# An antibody Fv against type-1 fimbrial protein subunit A

This site on type-1 fimbrial protein subunit A, from Burkholderiaceae, poses a problem of mixed charge. An acidic loop lies among lysines, arginines and small hydrophobic patches, so a side chain that complements one neighbour may repel another. Every structure and outcome here was computed, and none was measured.

Target sequence: MYVTLTDATNPGNTSKTLSLSKDSTAGGVGLQILKDDEVLGYGPESAAIGNTNQWLGGSVAQGAAGMTIPLRARYVQTSPRITSGTANAIANFTMSYQ

Starting Fv: VH: QVQLQESGPGLVAPSQSLSITCTVSGFSLTTRSINWVRQPPGKGLEWLGMIRSDGSTNYNSALKSRLSISKDNSKSQVFLKMNSLHTDDTARYYCARNSDSYPAYWGQGTTVTVSS VL: DIVLTQSPASLSASVGETVTITCRASGNIHGDLAWYQQKQGKSPQLLVYYASNLADGVPSRFSGSGSGTQYSLKINSLQPDDFGSYYCQHVLNNPYTFGGGTKLEIK

The predicted pose of the binder on its target:
């Protein structure tokens, strides 16, 4: 099973930094989502094969109840100055069975 | 302690193949990506490729036809193979583990000389 | 492929001076840029990641900045241990190319 993440606030984003939602009040920061020790990038909201920044989520064994994909999130500085506030972000994920 | 160590042949003749082994410790290859980077004498760093935790690979497009990266998770080893060597392939070869997508932990490198 | 162009290729400076090294990308890399220091005969060491974030253990006199296609590494109050070569690298997409390097020499 393959996964593509999409930046819901900025769907054209193909970088590795997720945009803060428009109601966020913090400045100079973005969010990153990590799988293992690898920062994930963003791509189209599509189940197509070969999407930009598409990654392998894993395989579901026959008869398994499901799968777990552990992810981490962190802040990253995007400007020379950071201002405090709320920092919310939304990523959509699209699964592709290949 | 995160450690990486490269082991290679030292001297190789032109047109032959290069094989270098990166032996790692202090982390699992099932959760971390490994880069290969080379540096010709007196020159800059050249990214060669990487292998991810899931075994997927990316290669430098100029070298892709000659490169192969593989690994053995149970032995904590990553392998670089380069075919059809030229004298221009003389370099110090490094393996490096990612942290947050950047090669952050580097081996000491191994020198490979391609010469008749 | 995204090409990173570093300038200057070499730079001479004295202890205590402030220097700036630049890295220009051939396309927008969205801050997915790192800086490395390499002292002669040693492996590279990560200094800065995601354009402006200092790696652990790196002195605060180092700083990274930039966005889009233009990025800089600034070293305030140079110390003897800072002389060596500096490289930028992007991790936006394959291939994860390095810049050509900047050699910083003591004057």
């Amino acid at each position: 099973m393959y996964v593509t993440l999409t930046d819901a606030t900025n769907p054209g984003n193909t970088s590795k930094t997720l945009s803060l939602s428009k109601d966020s009040t913090a400045g100079g920061v973005g969010l990153q989502i990590l799988k293992d020790d690898e920062v994930l990038g963003y791509g189209p909201e599509s189940a197509a094969i070969g999407n930009t920044n598409q990654w392998l989520g894993g395989s579901v064994a026959q008869g398994a109840a499901g799968m777990t994909i552990p992810l981490r999130a962190r802040y990253v500085q995007t400007s020379p100055r950071i201002t405090s506030g709320t920092a919310n972000a939304i990523a959509n994920f699209t699964m592709s069975y290949q | 302690q995160v450690q990486l160590q490269e082991s290679g042949p030292g001297l190789v003749a032109p047109s032959q193949s290069l094989s270098i082994t990166c032996t790692v410790s202090g982390f699992s290859l099932t959760t971390r990506s490994i880069n290969w980077v080379r540096q010709p004498p007196g020159k800059g760093l050249e990214w060669l490729g990487m292998i991810r935790s899931d075994g997927s690979t990316n290669y430098n497009s100029a070298l892709k036809s000659r490169l192969s990266i593989s690994k053995d998770n149970s032995k904590s080893q990553v392998f670089l193979k380069m075919n059809s060597l030229h004298t221009d392939d003389t370099a110090r070869y490094y393996c490096a583990r990612n942290s947050d997508s950047y090669p952050a932990y580097w081996g000491q490198g191994t020198t490979v000389t391609v010469s008749s | 492929d995204i090409v990173l162009t570093q300038s200057p290729a070499s730079l001479s400076a004295s202890v205590g001076e402030t220097v700036t090294i630049t890295c220009r990308a051939s396309g927008n890399i969205h801050g997915d840029l790192a800086w490395y220091q390499q002292k002669q005969g040693k492996s590279p060491q990560l200094l800065v990641y995601y354009a402006s974030n200092l790696a652990d253990g790196v002195p605060s006199r180092f700083s990274g900045s930039g966005s889009g296609t233009q990025y800089s590494l600034k070293i305030n109050s140079l110390q003897p241990d800072d002389f060596g070569s500096y490289y930028c690298q992007h991790v936006l997409n394959n291939p994860y190319t390095f810049g050509g390097g900047t050699k910083l020499e003591i004057k």

Numbering is sequential along each chain. Binder residues are labelled VH or VL. In the starting model, VH engaged the acidic target residues D36, D37 and E38, while VL lay against target S15, K16, V76 and Q77. This design was the first running best.

## Mutant 1

VH D54N/VL N53K ranked worse than the starting design. VH D54 in CDR-H2 had rested against target L56, and VL N53 in CDR-L2 had hydrogen-bonded to the backbone of target Q77. The mutant gave no reliable binding pose, leaving the cause unresolved.

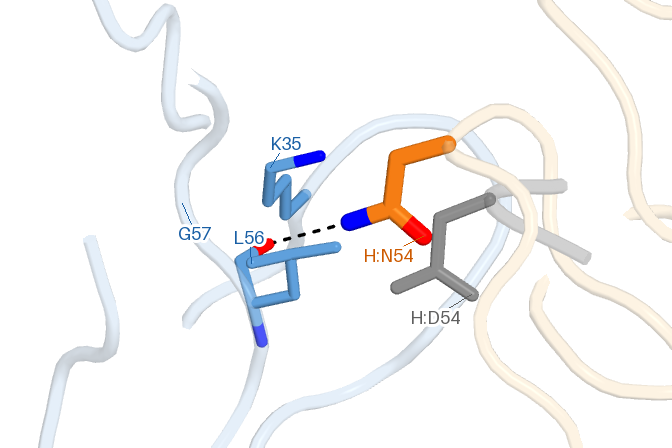
VH D54N near target K35, L56 and G57, with the old side chain gray, the new one orange and target residues blue. Dashes in these pictures mark polar contacts in a single prediction; a bond that most other predictions lack is treated as absent in the text.

## Mutant 2

VH D54G/D100N was predicted to destabilize the complex. VH D100 in CDR-H3 had formed a salt bridge with target R74, packed against target L34 and shared a backbone hydrogen bond with target D37, despite their like charges. No dependable pose emerged to show which mutation mattered.

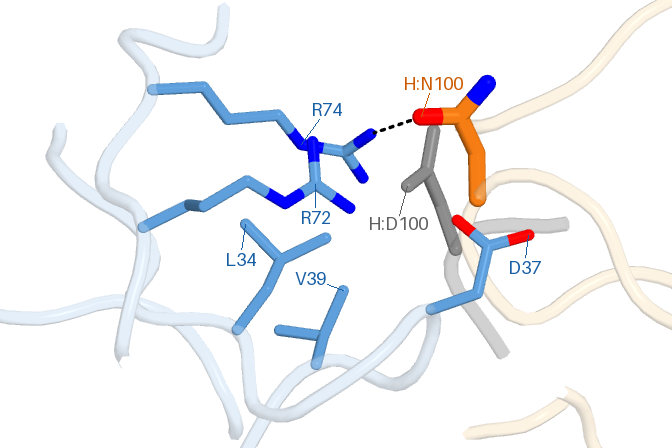
VH D100N with target L34, D37, R72 and R74.

## Mutant 3

VL D32E/Y50F was predicted to be beneficial and became the running best. In CDR-L1, VL E32 kept the packing against target K16 and added a hydrogen bond to target Q32, plausibly through its longer reach. VL F50 in CDR-L2 covered target V76 as tyrosine had. Elsewhere, VH D54 gained a salt bridge with target K35. Neither mutation was tested alone.

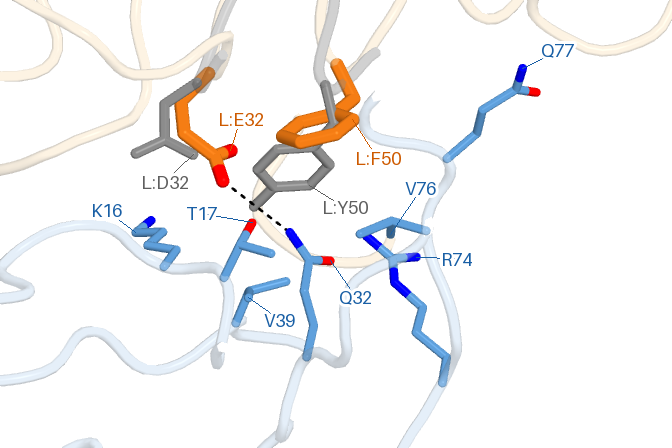
VL D32E/Y50F with target K16, Q32 and V76.

## Mutant 4

VH S99T/VL E32N ranked far worse and could not be placed confidently. VH S99 in CDR-H3 had only grazed target D37. The shorter, uncharged VL N32 may have failed to serve target K16 and Q32, though threonine's branch could also have disturbed CDR-H3.

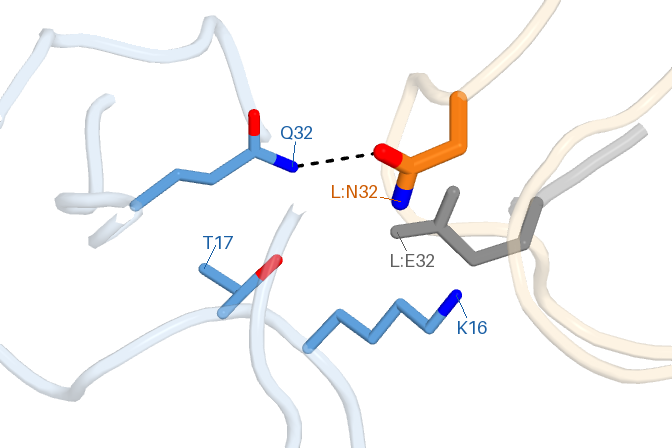
VL E32N with target K16, T17 and Q32.

## Mutant 5

VH S33G/S53L was predicted to be severely damaging, and its pose was uncertain. VH S33 in CDR-H1 had made only slight contact with target E38 in the running best, while VH S53 in CDR-H2 had hydrogen-bonded to target D36. Both mutations removed hydroxyls, probably a poor trade beside carboxylates.

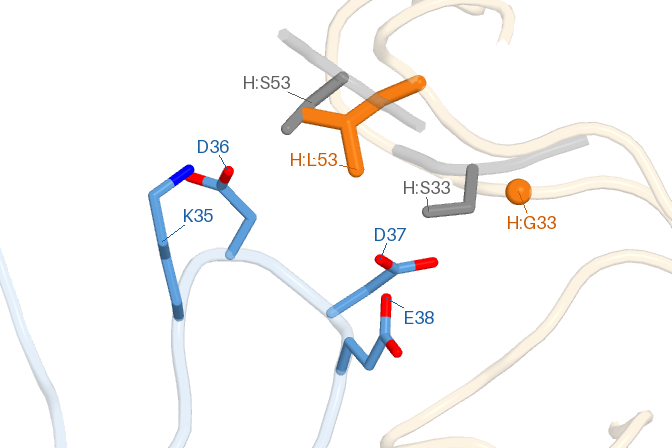
VH S33G/S53L with target D36, D37 and E38.

## Mutant 6

VH S101D was predicted to be neutral, so the running best stayed. Like serine, this CDR-H3 aspartate hydrogen-bonded to the backbones of target D37 and V39. It added a salt bridge with target K16 and packed against target E38, while VH D100 lost its packing on target R74. The gain may have been offset by that loss or by the acidic surroundings.

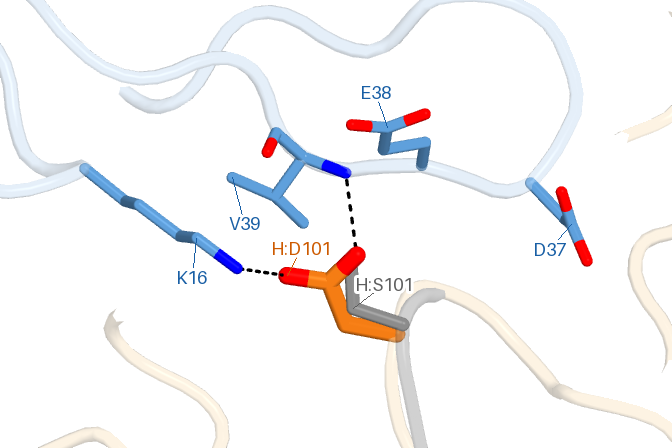
VH S101D with target K16, D37, E38 and V39.

## Mutant 7

VL F50D was predicted to destabilize the complex greatly, and no trustworthy pose remained. Phenylalanine, like tyrosine before it, had covered target V76. A small charged group was presumably a poor substitute for an aromatic ring against this hydrophobic side chain.

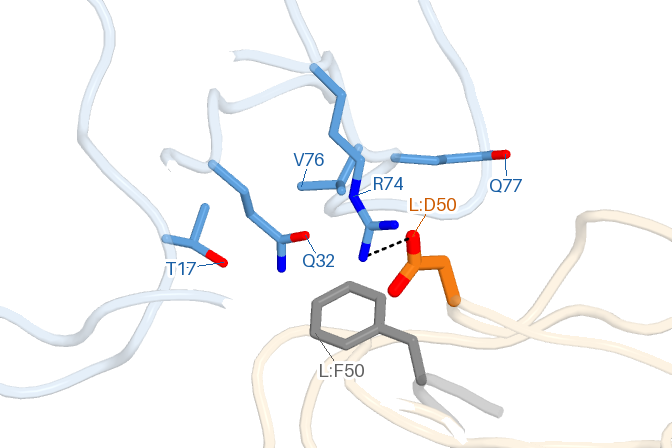
VL F50D with target R74, V76 and Q77.

## Mutant 8

VH D100R/S101A ranked far worse, with no credible pose. VH D100 had by now been forming salt bridges with target R72 and R74, and VH S101 had hydrogen-bonded to the target V39 backbone. A bulky arginine among arginines, the missing hydroxyl, or both could have been responsible.

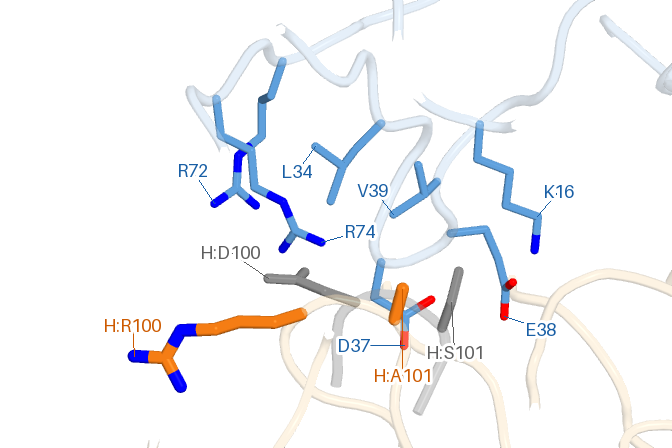
VH D100R/S101A with target D37, V39, R72 and R74.

## Mutant 9

VH T31I/N98Y was predicted to be deleterious. Both positions, in CDR-H1 and CDR-H3, only brushed the acidic loop before and after, but their neighbours shifted. VH D100 lost its backbone bond with target D37 and exchanged its salt bridge to target R74 for a backbone hydrogen bond. VH R32 stopped packing on target D37 and approached the like-charged target R72. The added bulk may have displaced the loops, at a cost that new packing of VH M50 on target E38 did not repay.

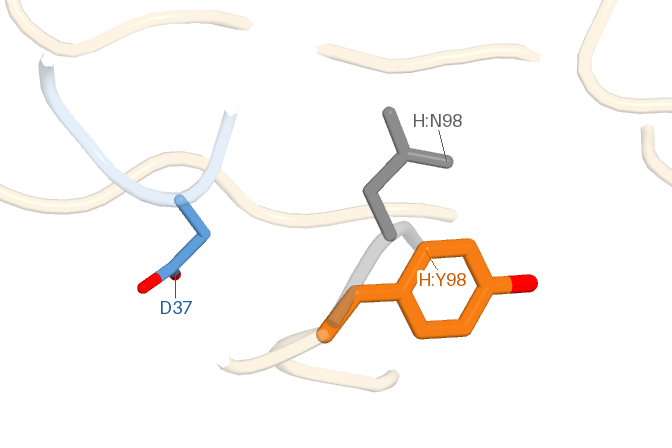
VH N98Y with target D37.

## Mutant 10

VL G31L was predicted to stabilize the complex greatly and became the running best. The CDR-L1 glycine had made no lasting target contact, whereas leucine packed against target T78. This mutation came alone, so the gain was its own, probably from burying previously unused surface.

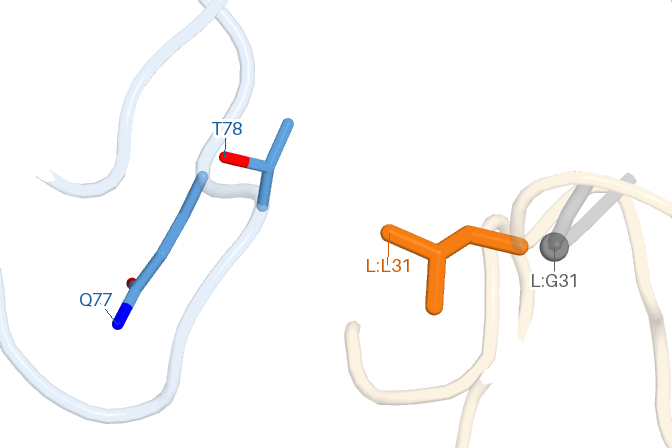
VL G31L with target Q77 and T78.

## Mutant 11

VH D54V/D100Y was predicted to be tolerated, leaving the running best unchanged. VH V54 kept the contact with target L56 but lost the salt bridge to target K35. VH Y100 gave up those to target R72 and R74, yet packed against target L34, D37 and R74 and added a backbone hydrogen bond with target D37. VH N98 also settled against target E38. Packing apparently made up for the lost charge pairs.

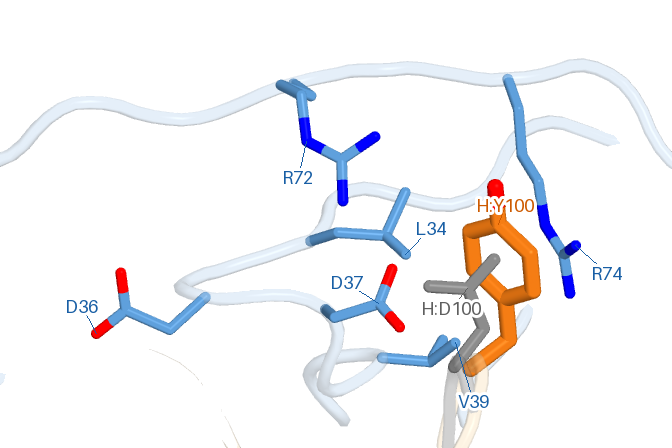
VH D100Y with target L34, D37, R72 and R74.

## Mutant 12

VH D100K ranked about level with the running best and was not kept. Lysine lost the salt bridges and the target L34 contact, and put positive charge beside target R74. It retained backbone bonding with target D37 and added to it, while VH N98 again packed on target E38. Tolerance of this reversal suggested that the backbone mattered more here than the charge.

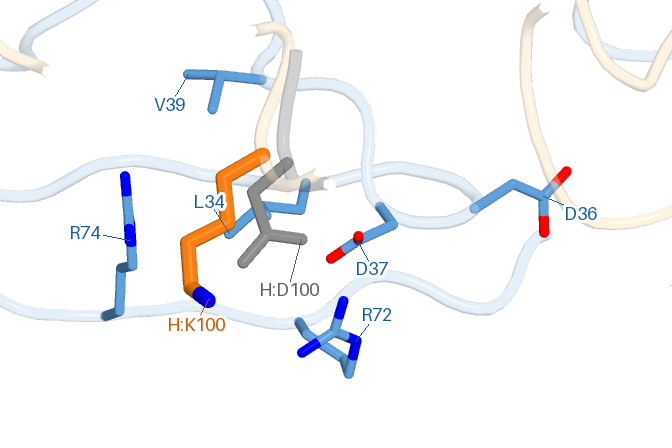
VH D100K with target D37, R72 and R74.

## Mutant 13

VH T31V/R32N was predicted to be advantageous and became the running best. In CDR-H1, VH V31 skimmed target D36 and D37 as threonine had. VH R32 had only been packing against target D37, its initial salt bridge gone, and asparagine added a hydrogen bond there. That bond was a plausible source of the gain, although the mutations were not separated.

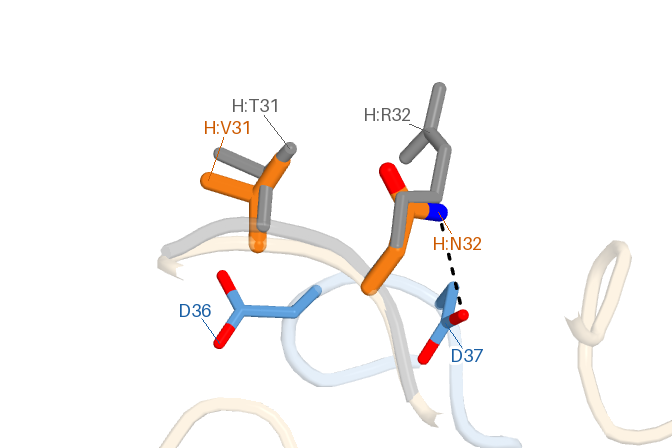
VH T31V/R32N with target D36 and D37.

## Mutant 14

VH V31I/S33N ranked worse. VH I31 remained peripheral. VH N33 kept the hydrogen bonds that serine now made to target D37 and E38, and added packing on the former. VH R52 gained a salt bridge with target E38, but VH N98 and S101 lost their hydrogen bonds to it, and VH N32 lost its packing on target D37. Larger side chains may have crowded this polar network.

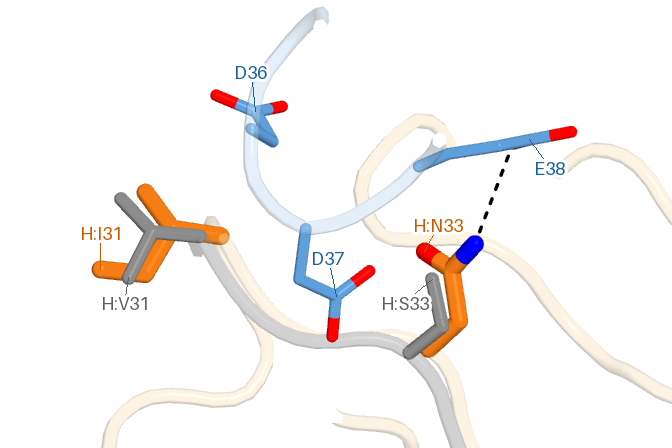
VH V31I/S33N with target D36, D37 and E38.

## Mutant 15

VL E32D/L92Y was predicted to be damaging. VL Y92 in CDR-L3 kept leucine's contact with target S15 and added a hydrogen bond to target T14. VL D32 still lay against target K16 but no longer bonded to target Q32, and VH D54 lost its salt bridge with target K35. These losses mirrored the gains of mutant 3, pointing to the shorter acid as the likelier cause.

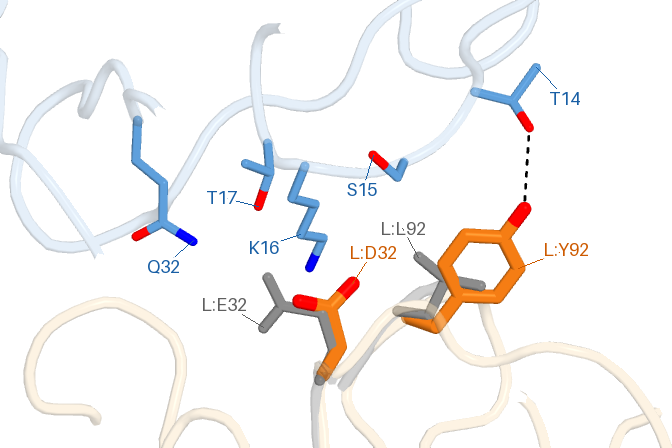
VL E32D/L92Y with target T14, S15, K16 and Q32.

## Mutant 16

VH T30K/VL E32T was predicted to be strongly deleterious. VH K30 in CDR-H1 stayed at the fringe of target D36, like the threonine it replaced. VL T32 kept contact with target K16 but lost the bond to target Q32, and VH N32 lost its packing on target D37. This again suggested a preference for glutamate, though its replacement was never tested alone.

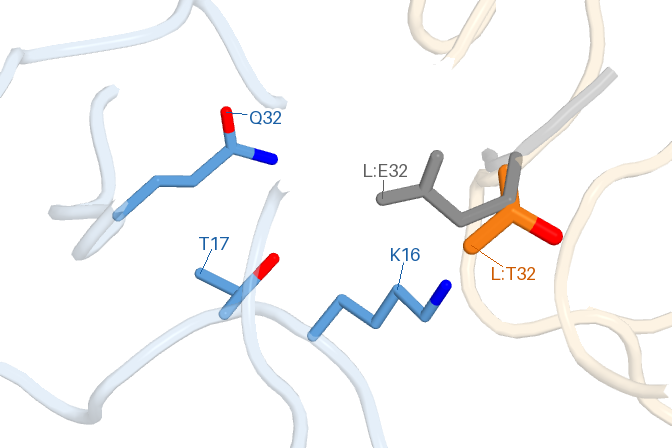
VL E32T with target K16, T17 and Q32.

## Mutant 17

VH R52T was predicted to be neutral and was not adopted. Both side chains made only marginal contact with target E38, so this CDR-H2 arginine had probably contributed little despite its complementary charge.

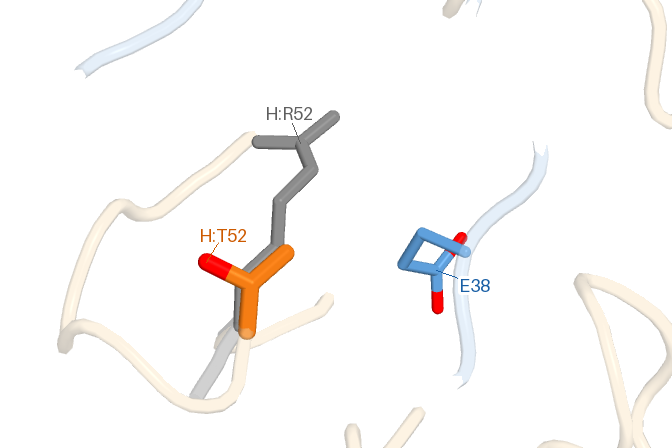
VH R52T with target E38.

## The final design and what the target favors

Mutant 13 was the overall best, carrying VH T31V/R32N and VL G31L/D32E/Y50F. It ranked far better than the starting design, and its interface was predicted with confidence.

Final Fv: VH: QVQLQESGPGLVAPSQSLSITCTVSGFSLTVNSINWVRQPPGKGLEWLGMIRSDGSTNYNSALKSRLSISKDNSKSQVFLKMNSLHTDDTARYYCARNSDSYPAYWGQGTTVTVSS VL: DIVLTQSPASLSASVGETVTITCRASGNIHLELAWYQQKQGKSPQLLVYFASNLADGVPSRFSGSGSGTQYSLKINSLQPDDFGSYYCQHVLNNPYTFGGGTKLEIK

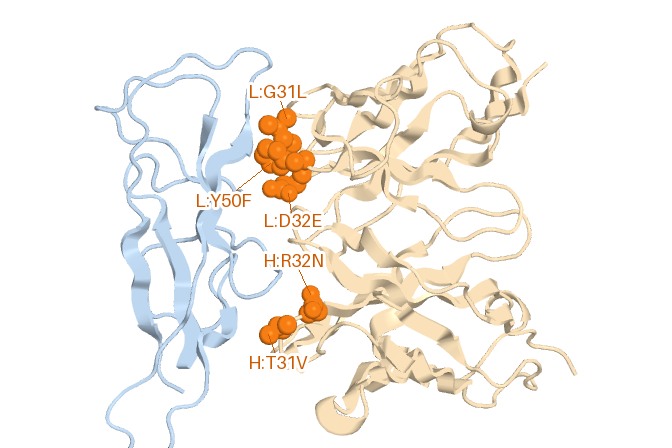
The final complex, with the target pale blue, the binder pale orange and side chains that differ from the start as orange spheres.

The predictions favored small, neutral hydrogen-bonding side chains around target D36, D37 and E38, supplied by VH N32, S33, S53, N98 and S101. VH positions 100 and 101 held target D37 through backbone bonds. Aspartates at VH 54 and 100 paired with target K35, R72 and R74, but those charges appeared replaceable in some combinations.

On VL, the predictions favored leucine at 31 against target T78, the clearest single gain, and an aromatic ring at 50 over target V76. At VL 32 they favored glutamate, long enough to lie along target K16 and reach target Q32.

The models argued against aspartate facing target V76 and, less directly, against shortening VL E32 or adding bulk at VH 33, 53 and 98. A new salt bridge or hydrogen bond did not improve the ranking when neighbouring contacts were lost with it.